# Reshaping a minibinder for a Nocardiopsis DUF6247 protein

The target is a DUF6247 family protein from Nocardiopsis.

Target sequence: MPADTPIIPQPEATPEALREAVSVLAPERLGEFQRELSRAEADQRASPGMQPLRVFSAKWSQFAALHRFPERSERMRSLEASLATEADPAKSREAIRAISDLLAEVDAEITFGARSARPNAH

Starting minibinder: MSMDEMSEEDLLALSDEEFAEVAREMIREAREDGDEEDLELLERLLRQWLRALREGNFYGRRRVRRYMVRFIRVILAKRRR

Predicted structure:
């Protein structure tokens, strides 16, 4: 399948850009986002070596990378659902490989999107 | 408890270090058995999981681990036959 058009470009991995992305992609999760951000900020002050703000940003960057493409999000959901009920080893392997491919795309976009260098985002 | 007796829940409960050792053992066994398709996918998933761990990508780490555990269970069930 060709890549669909993303709802938004991949946001920068800053709390401000990620909040804006969540408000567009899943506004019902803004409460969760803000509670986790407040917790990560407090933890960062208490234990900066644990890098809780980096962990927070990685989570929500992955969320945005997956959900900004409606067809990608649906394909991931469909693959996970089929895997939950699949008994055939060959079909299970194919589903897991397809999931692995999608996660690699997401990881690449998070790394590259942080530099804002892809004007024709998929 | 041996890997053959571990449930999906048991495998998910392992520490990251313990789980990495299980994954490496599954890879060694797949290599010895000549299961090239299983070997390739196990190695790919382990690389993705280790990358997520190194980068602090909690969601990627958790998701890949769930897929790895499911695949390990598929491999072990196949071996019982």
């Amino acid at each position: 399948m060709p890549a669909d058009t993303p709802i938004i470009p991949q946001p920068e991995a800053t709390p401000e850009a990620l909040r804006e992305a969540v408000s567009v992609l899943a506004p019902e999760r803004l409460g969760e986002f803000q509670r986790e951000l407040s917790r990560a900020e407090a933890d960062q002050r208490a234990s900066p070596g644990m890098q809780p703000l980096r962990v927070f940003s990685a989570k929500w960057s992955q969320f945005a990378a997956l959900h900004r493409f409606p067809e990608r999000s649906e394909r991931m959901r469909s693959l996970e659902a089929s895997l939950a009920t699949e008994a055939d080893p060959a079909k299970s392997r194919e589903a897991i490989r397809a999931i692995s491919d999608l996660l690699a795309e997401v990881d690449a976009e998070i790394t590259f999107g942080a530099r804002s260098a892809r004007p024709n985002a998929h | 408890m041996s890997m053959d007796e571990m449930s999906e829940e048991d495998l998910l409960a392992l520490s990251d270090e313990e789980f990495a050792e299980v994954a490496r053992e599954m890879i060694r066994e797949a290599r010895e058995d000549g299961d090239e398709e299983d070997l390739e996918l196990l190695e790919r998933l382990l690389r993705q999981w280790l990358r997520a761990l190194r980068e602090g990508n909690f969601y990627g780490r958790r998701r890949v681990r769930r897929y790895m555990v499911r695949f390990i269970r598929v491999i072990l069930a196949k071996r019982r036959r």

Every structure and binding effect described here comes from computer prediction, not from measurement in a lab.

## 1. Q48->L and R70->M

The reference, meaning the best design so far, is initially the starting binder. Its Q48, in helix 3, hydrogen-bonds to target S100, while its R70, in helix 4, rests against target L83. Is a variant with Q48->L and R70->M predicted to be better, worse or tied?

Worse. L48 trades the hydrogen bonds for contact with target L103, and M70 still meets L83. Binder L45 and Y59 also lose contacts. Either mutation could be responsible, and both are dropped.

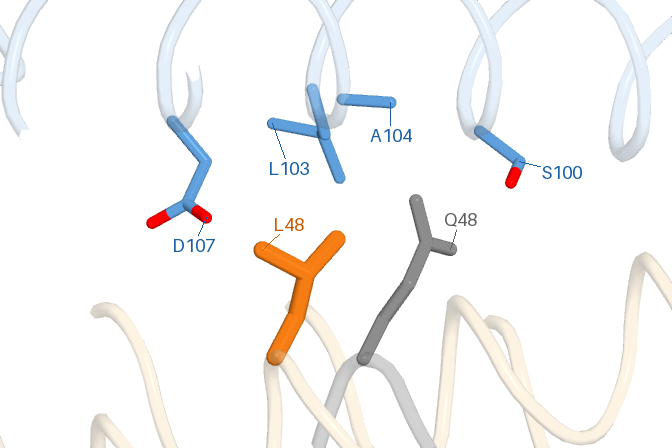
Q48->L beside target S100, L103, A104 and D107, with the old side chain gray, the new one orange and target residues blue. The close-ups each come from a single predicted structure, whose polar contacts are dashed; some don't hold up in repeat predictions, and the text doesn't count them.

## 2. L41->M

Binder L41, in helix 3, nestles against target R93, I96 and R97. Is predicted binding tighter or looser after L41->M?

Looser. Methionine keeps I96 and R97 but lets go of R93. Leucine's branched tip probably fits this patch better than a flexible, unbranched chain.

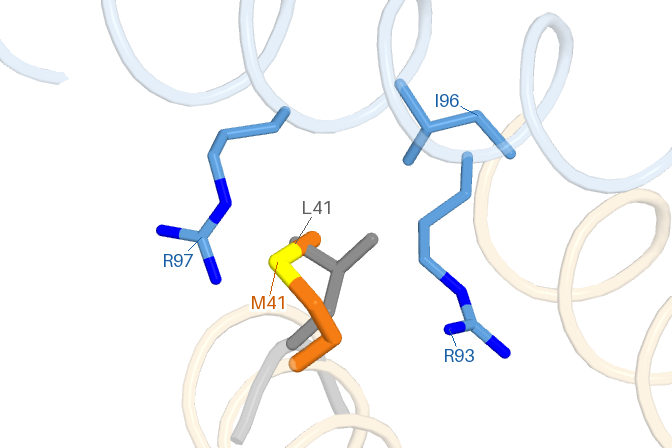
L41->M with target R93, I96 and R97.

## 3. F71->E

From helix 4, binder F71 also leans on target R93 and I96. Would predicted binding suffer with F71->E?

Yes, it would. Glutamate touches R93 without forming a salt bridge, and the I96 contact disappears. A charge is probably a poor neighbour for that hydrophobic isoleucine.

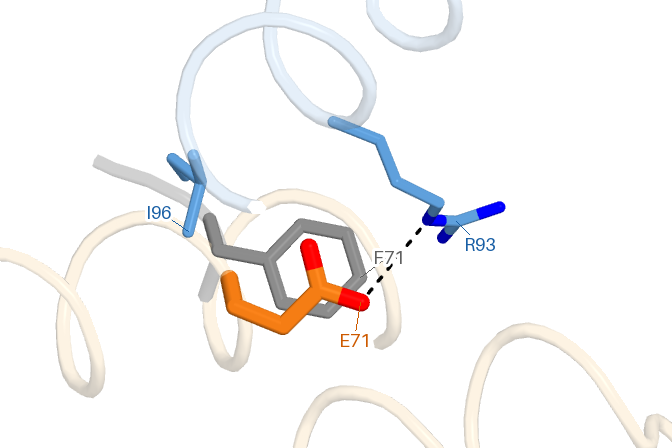
F71->E with target R93 and I96.

## 4. R63->K

Binder R63, in helix 4, forms a salt bridge with target E80. What verdict would you expect for R63->K?

Neutral: predicted binding is flat. Lysine makes the same salt bridge, suggesting that either positive side chain serves. A tie leaves the reference unchanged.

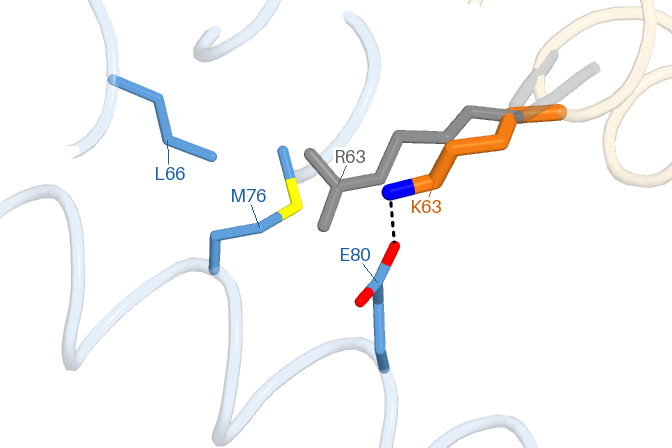
R63->K with target L66, M76 and E80.

## 5. E55->D and N57->D

In the loop after helix 3, binder E55 makes a backbone hydrogen bond to target R54, and binder N57 grazes target A58, Q62 and D107. Do E55->D and N57->D cost any predicted binding?

No, it holds. D55 has no lasting target contact, and D57 only brushes target K59 and Q62. Elsewhere, binder R51 gains a salt bridge and binder E37 loses one, so the changes may balance. Neither mutation is kept.

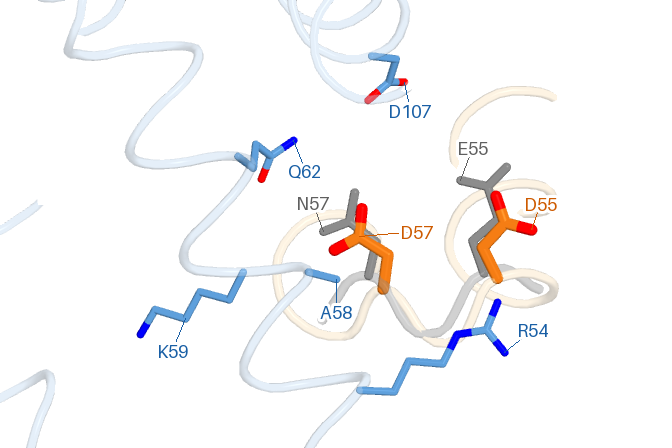
E55->D and N57->D with target R54, A58, K59, Q62 and D107.

## 6. E37->F and Q48->N

Binder E37, in helix 3, forms a salt bridge with target R93, and Q48 hydrogen-bonds to target S100. Are E37->F and Q48->N predicted to improve on the reference?

No, they are a large step backward. The variant cannot be placed reliably on the target. Phenylalanine removes a charge pair and asparagine has a shorter reach, but their effects cannot be separated.

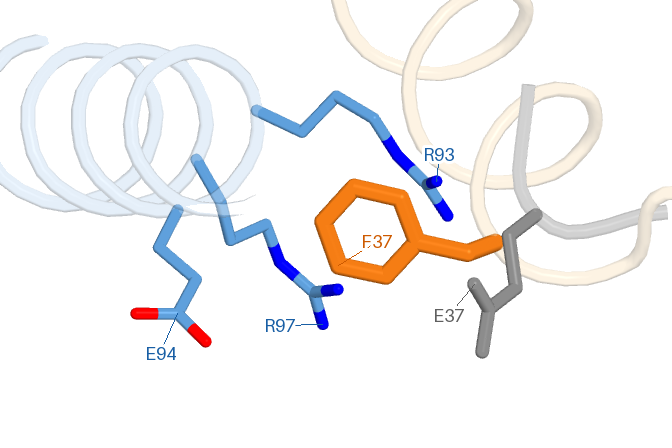
E37->F with target R93, E94 and R97.

## 7. L41->I and R63->Y

Binder L41 covers target R93, I96 and R97, while R63 pairs with target E80. Would you tag the prediction for L41->I with R63->Y as better, worse or a tie?

Far worse, and the binding position becomes uncertain. Tyrosine cannot make the salt bridge, and isoleucine branches closer to the backbone than leucine. Either change might upset the fit.

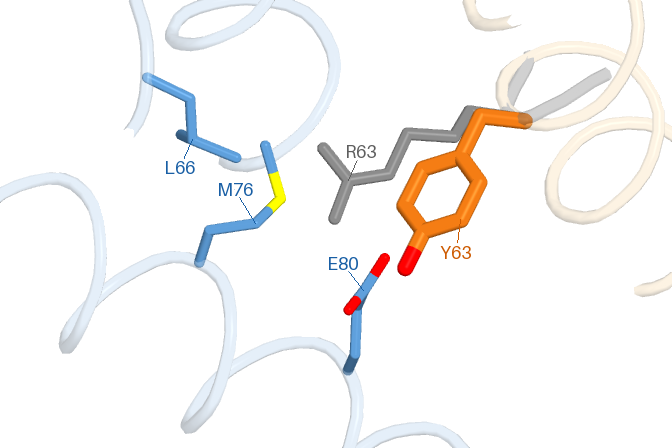
R63->Y with target L66, M76 and E80, the variant overlaid on the earlier design's pose.

## 8. Q48->M

Binder Q48 hydrogen-bonds to target S100, including its backbone. Should Q48->M alone give tighter or looser modelled binding?

Neither, really. Methionine gives up those bonds and reaches target L103, as leucine did in variant 1. Hydrophobic contact apparently can compensate, so the bonds look replaceable. The reference keeps Q48.

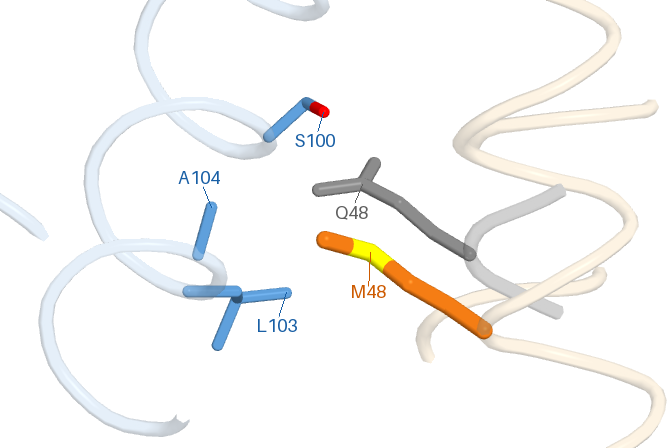
Q48->M with target S100, L103 and A104.

## 9. R54->G

Binder R54, late in helix 3, only skims the target's own R54. If R54->G were made, would predicted binding suffer?

No, it would hold steady. Glycine makes no consistent target contact, and the arginine probably contributed little. The reference stays as it is.

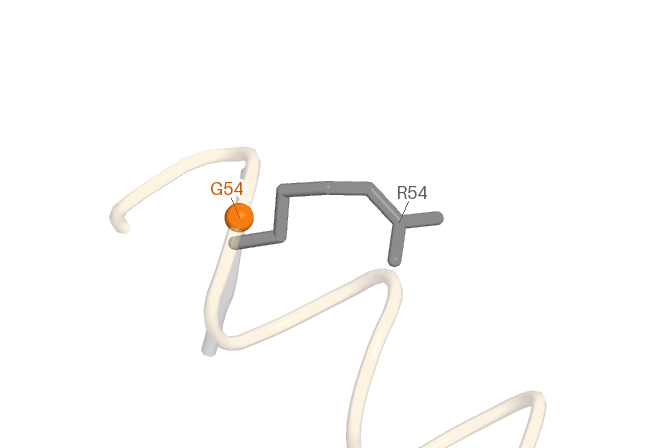
R54->G, with no target residue close enough to draw.

## 10. L41->D

Binder L41 lies against target I96, between the arginines R93 and R97. What is the predicted verdict on L41->D?

Unfavourable: binding goes down, and no trustworthy bound arrangement emerges. Although aspartate complements the arginines' charge, the site probably needs leucine's hydrophobic shape, as the methionine result also suggested.

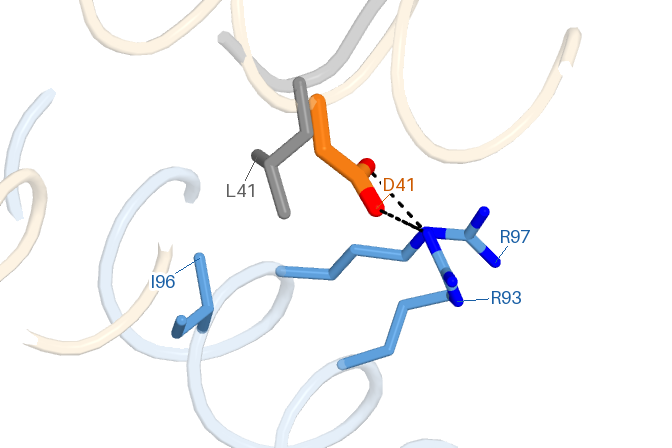
L41->D with target R93, I96 and R97.

## 11. N57->M

Binder N57 sits in the loop, only lightly touching target A58, Q62 and D107. Does N57->M cost anything in predicted binding?

No, it gains, and this variant becomes the reference. Methionine settles against target Q62, and its binder neighbour F58 picks up target R29 and K59. Some contacts fade, including binder L41's with target I96. The longer, nonpolar side chain may seat the loop better, whereas aspartate in variant 5 made only glancing contact.

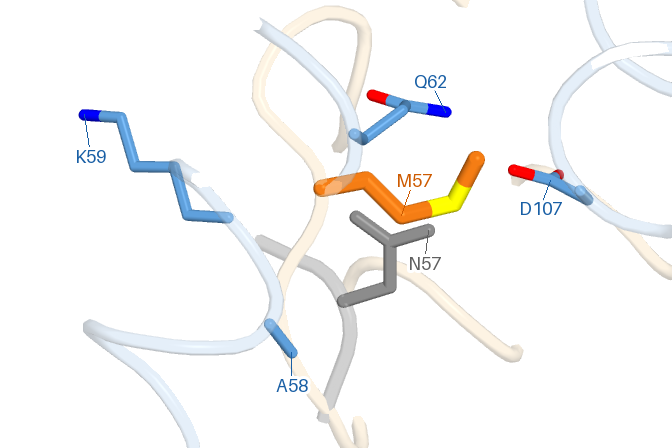
N57->M with target A58, K59, Q62 and D107.

## 12. E55->R and F58->Y

Binder E55 now just grazes target V55. Binder F58 sits among target R29, K59, W60 and F63, with a backbone hydrogen bond to Q62. Are E55->R and F58->Y expected to beat the reference?

No, they come out roughly equal. The new arginine forms a salt bridge with target D107 and a hydrogen bond to T111. However, the tyrosine leaves its site for target V55, and binder Y59 loses target H67 and M76. Gains and losses plausibly cancel, and neither mutation is kept.

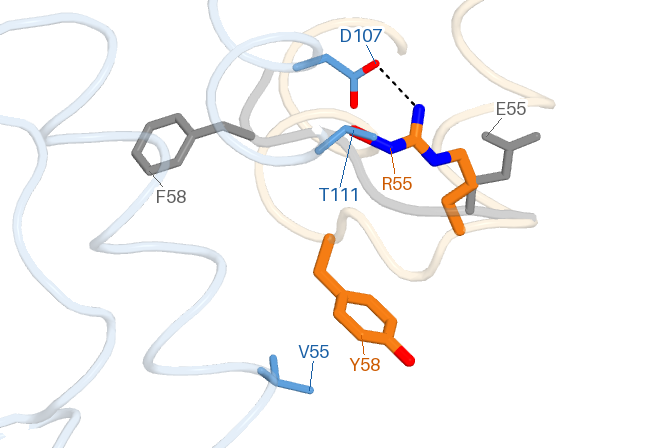
E55->R and F58->Y with target V55, D107 and T111, the old binder overlaid on the new pose.

## 13. R44->K

Binder R44, in helix 3, hydrogen-bonds to target S100 and forms a salt bridge with D101, but lies near the like-charged R97. Is R44->K predicted to be better, worse or a tie?

Better, and it joins the reference. Lysine keeps the D101 bridge and rests against S100, without the close approach to R97. Relief of that repulsion is the likely benefit. Binder R70 also gains a hydrogen bond to target S92.

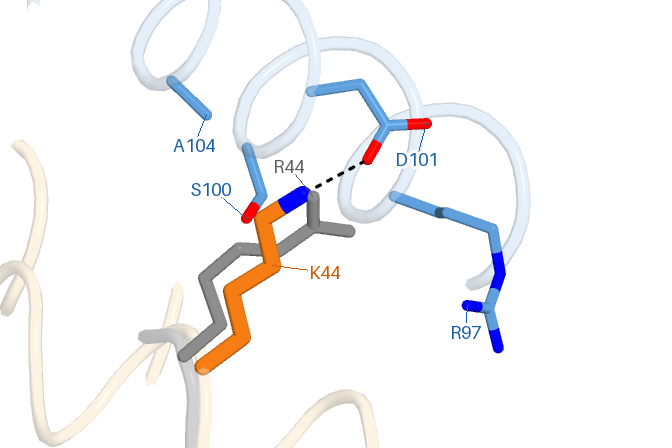
R44->K with target R97, S100, D101 and A104.

## 14. L45->F

Binder L45, in helix 3, sits against target I96. Tighter or looser predicted binding after L45->F?

Much looser. The ring touches both I96 and S100, but binder R70 loses its hydrogen bonds to target L83's backbone and S92, along with its I96 contact. The extra bulk probably displaces the neighbouring helix, costing more than it adds.

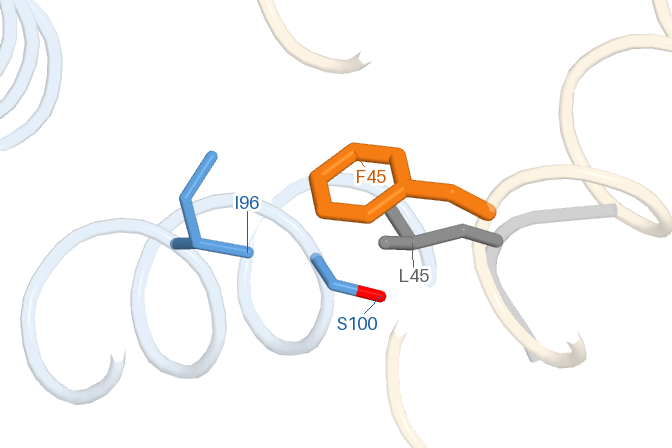
L45->F with target I96 and S100.

## 15. E55->V and F71->L

Binder E55 makes only a passing contact with target A58, while F71 leans on target R93 and I96. Would modelled binding suffer with E55->V and F71->L?

No, it would actually improve, and both enter the reference. The valine has no lasting target contact, and the leucine merely brushes R93 and I96. Instead, binder D38 gains contact with R93, L41 regains I96, and G56 makes a backbone hydrogen bond with target K59. The pair may help neighbouring residues settle, though neither mutation can claim the credit alone.

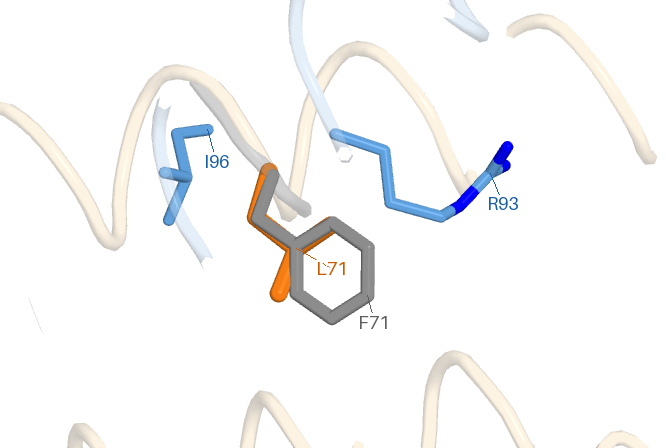
F71->L with target R93 and I96.

## 16. R51->N and R70->K

Binder R51, in helix 3, forms a salt bridge with target D107. Binder R70 hydrogen-bonds to target L83's backbone and touches I96. What verdict would you expect for R51->N with R70->K?

Strongly unfavourable: predicted binding falls sharply. Asparagine loses steady contact with the target, and lysine touches L83 without the hydrogen bond. Both losses could matter.

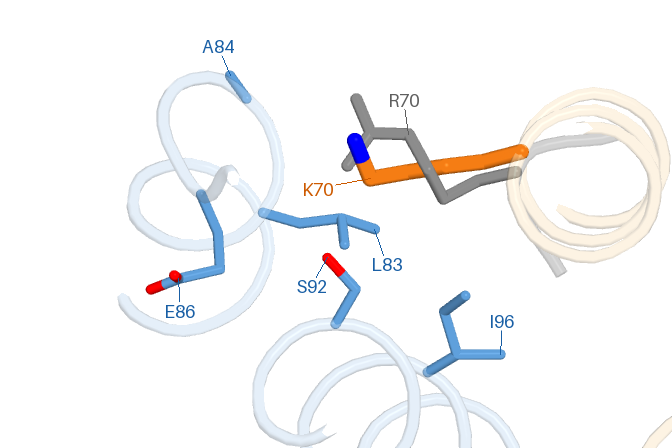
R70->K with target L83, A84, E86, S92 and I96.

## 17. W49->F

Binder W49, in helix 3, has no persistent contact with the target. Does W49->F cost any predicted binding?

Yes, binding is lost. Phenylalanine makes no steady contact either, so the interface offers no explanation. Tryptophan may support the binder's own fold.

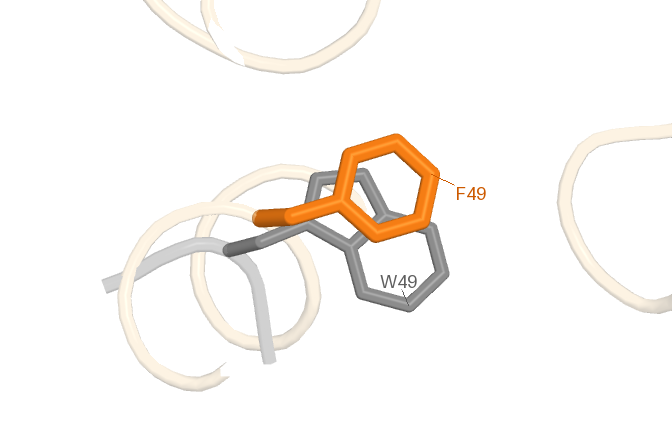
W49->F, with no target residue near enough to show.

## 18. D38->H and R51->E

In helix 3, binder D38 forms a salt bridge with target R93, as R51 does with target D107. Are D38->H and R51->E predicted to improve on the reference?

No, they are a big step backward. Histidine makes only a hydrogen bond to R93, and glutamate puts a negative charge beside D107. Losing both bridges and adding repulsion probably explains the drop, though each mutation's share is unknown.

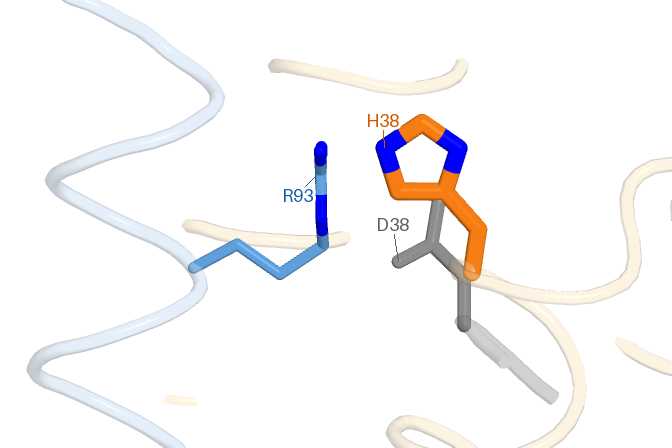
D38->H with target R93.

## What this target wants

The best design is variant 15, carrying R44->K, E55->V, N57->M and F71->L. It is predicted to bind far better than the start, with a confidently modelled interface.

Final sequence: MSMDEMSEEDLLALSDEEFAEVAREMIREAREDGDEEDLELLEKLLRQWLRALRVGMFYGRRRVRRYMVRLIRVILAKRRR

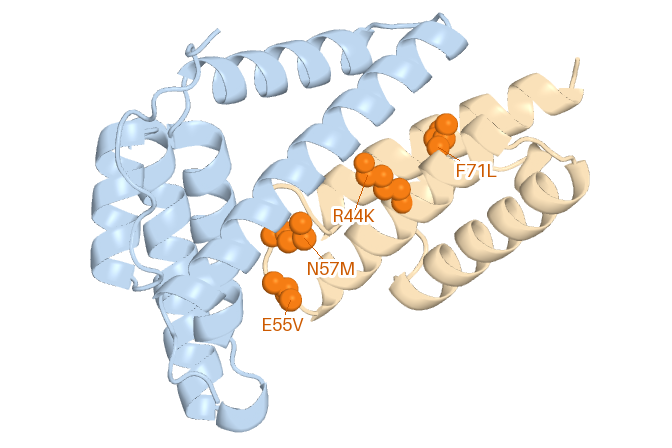
The final complex, with the target pale blue, the binder pale orange and side chains that differ from the start as orange spheres.

The predictions favor leucines at binder positions 41 and 45 against target I96. Avoid methionine or aspartate at 41 and phenylalanine at 45. At binder position 71, glutamate hurts, while leucine does well when paired with valine at 55.

Around that hydrophobic patch, the predictions favor complementary charges: binder D38 for target R93, K44 for D101, R51 for D107, and arginine or lysine at 63 for E80. Lysine beats arginine at 44, probably by avoiding target R97. Binder R70 bonds to target L83's backbone, and binder Y67 to E80. Keeping D38, R51 and R70 looks prudent, although they were only changed in paired mutations. Binder position 48 accepts glutamine or methionine.

In the loop, the predictions favor methionine at 57 against target Q62. The final model places binder F58 by target W60 and F63, and binder Y59 by target L66, H67, M76 and L103. They also favor keeping binder W49, even without a steady contact with the target.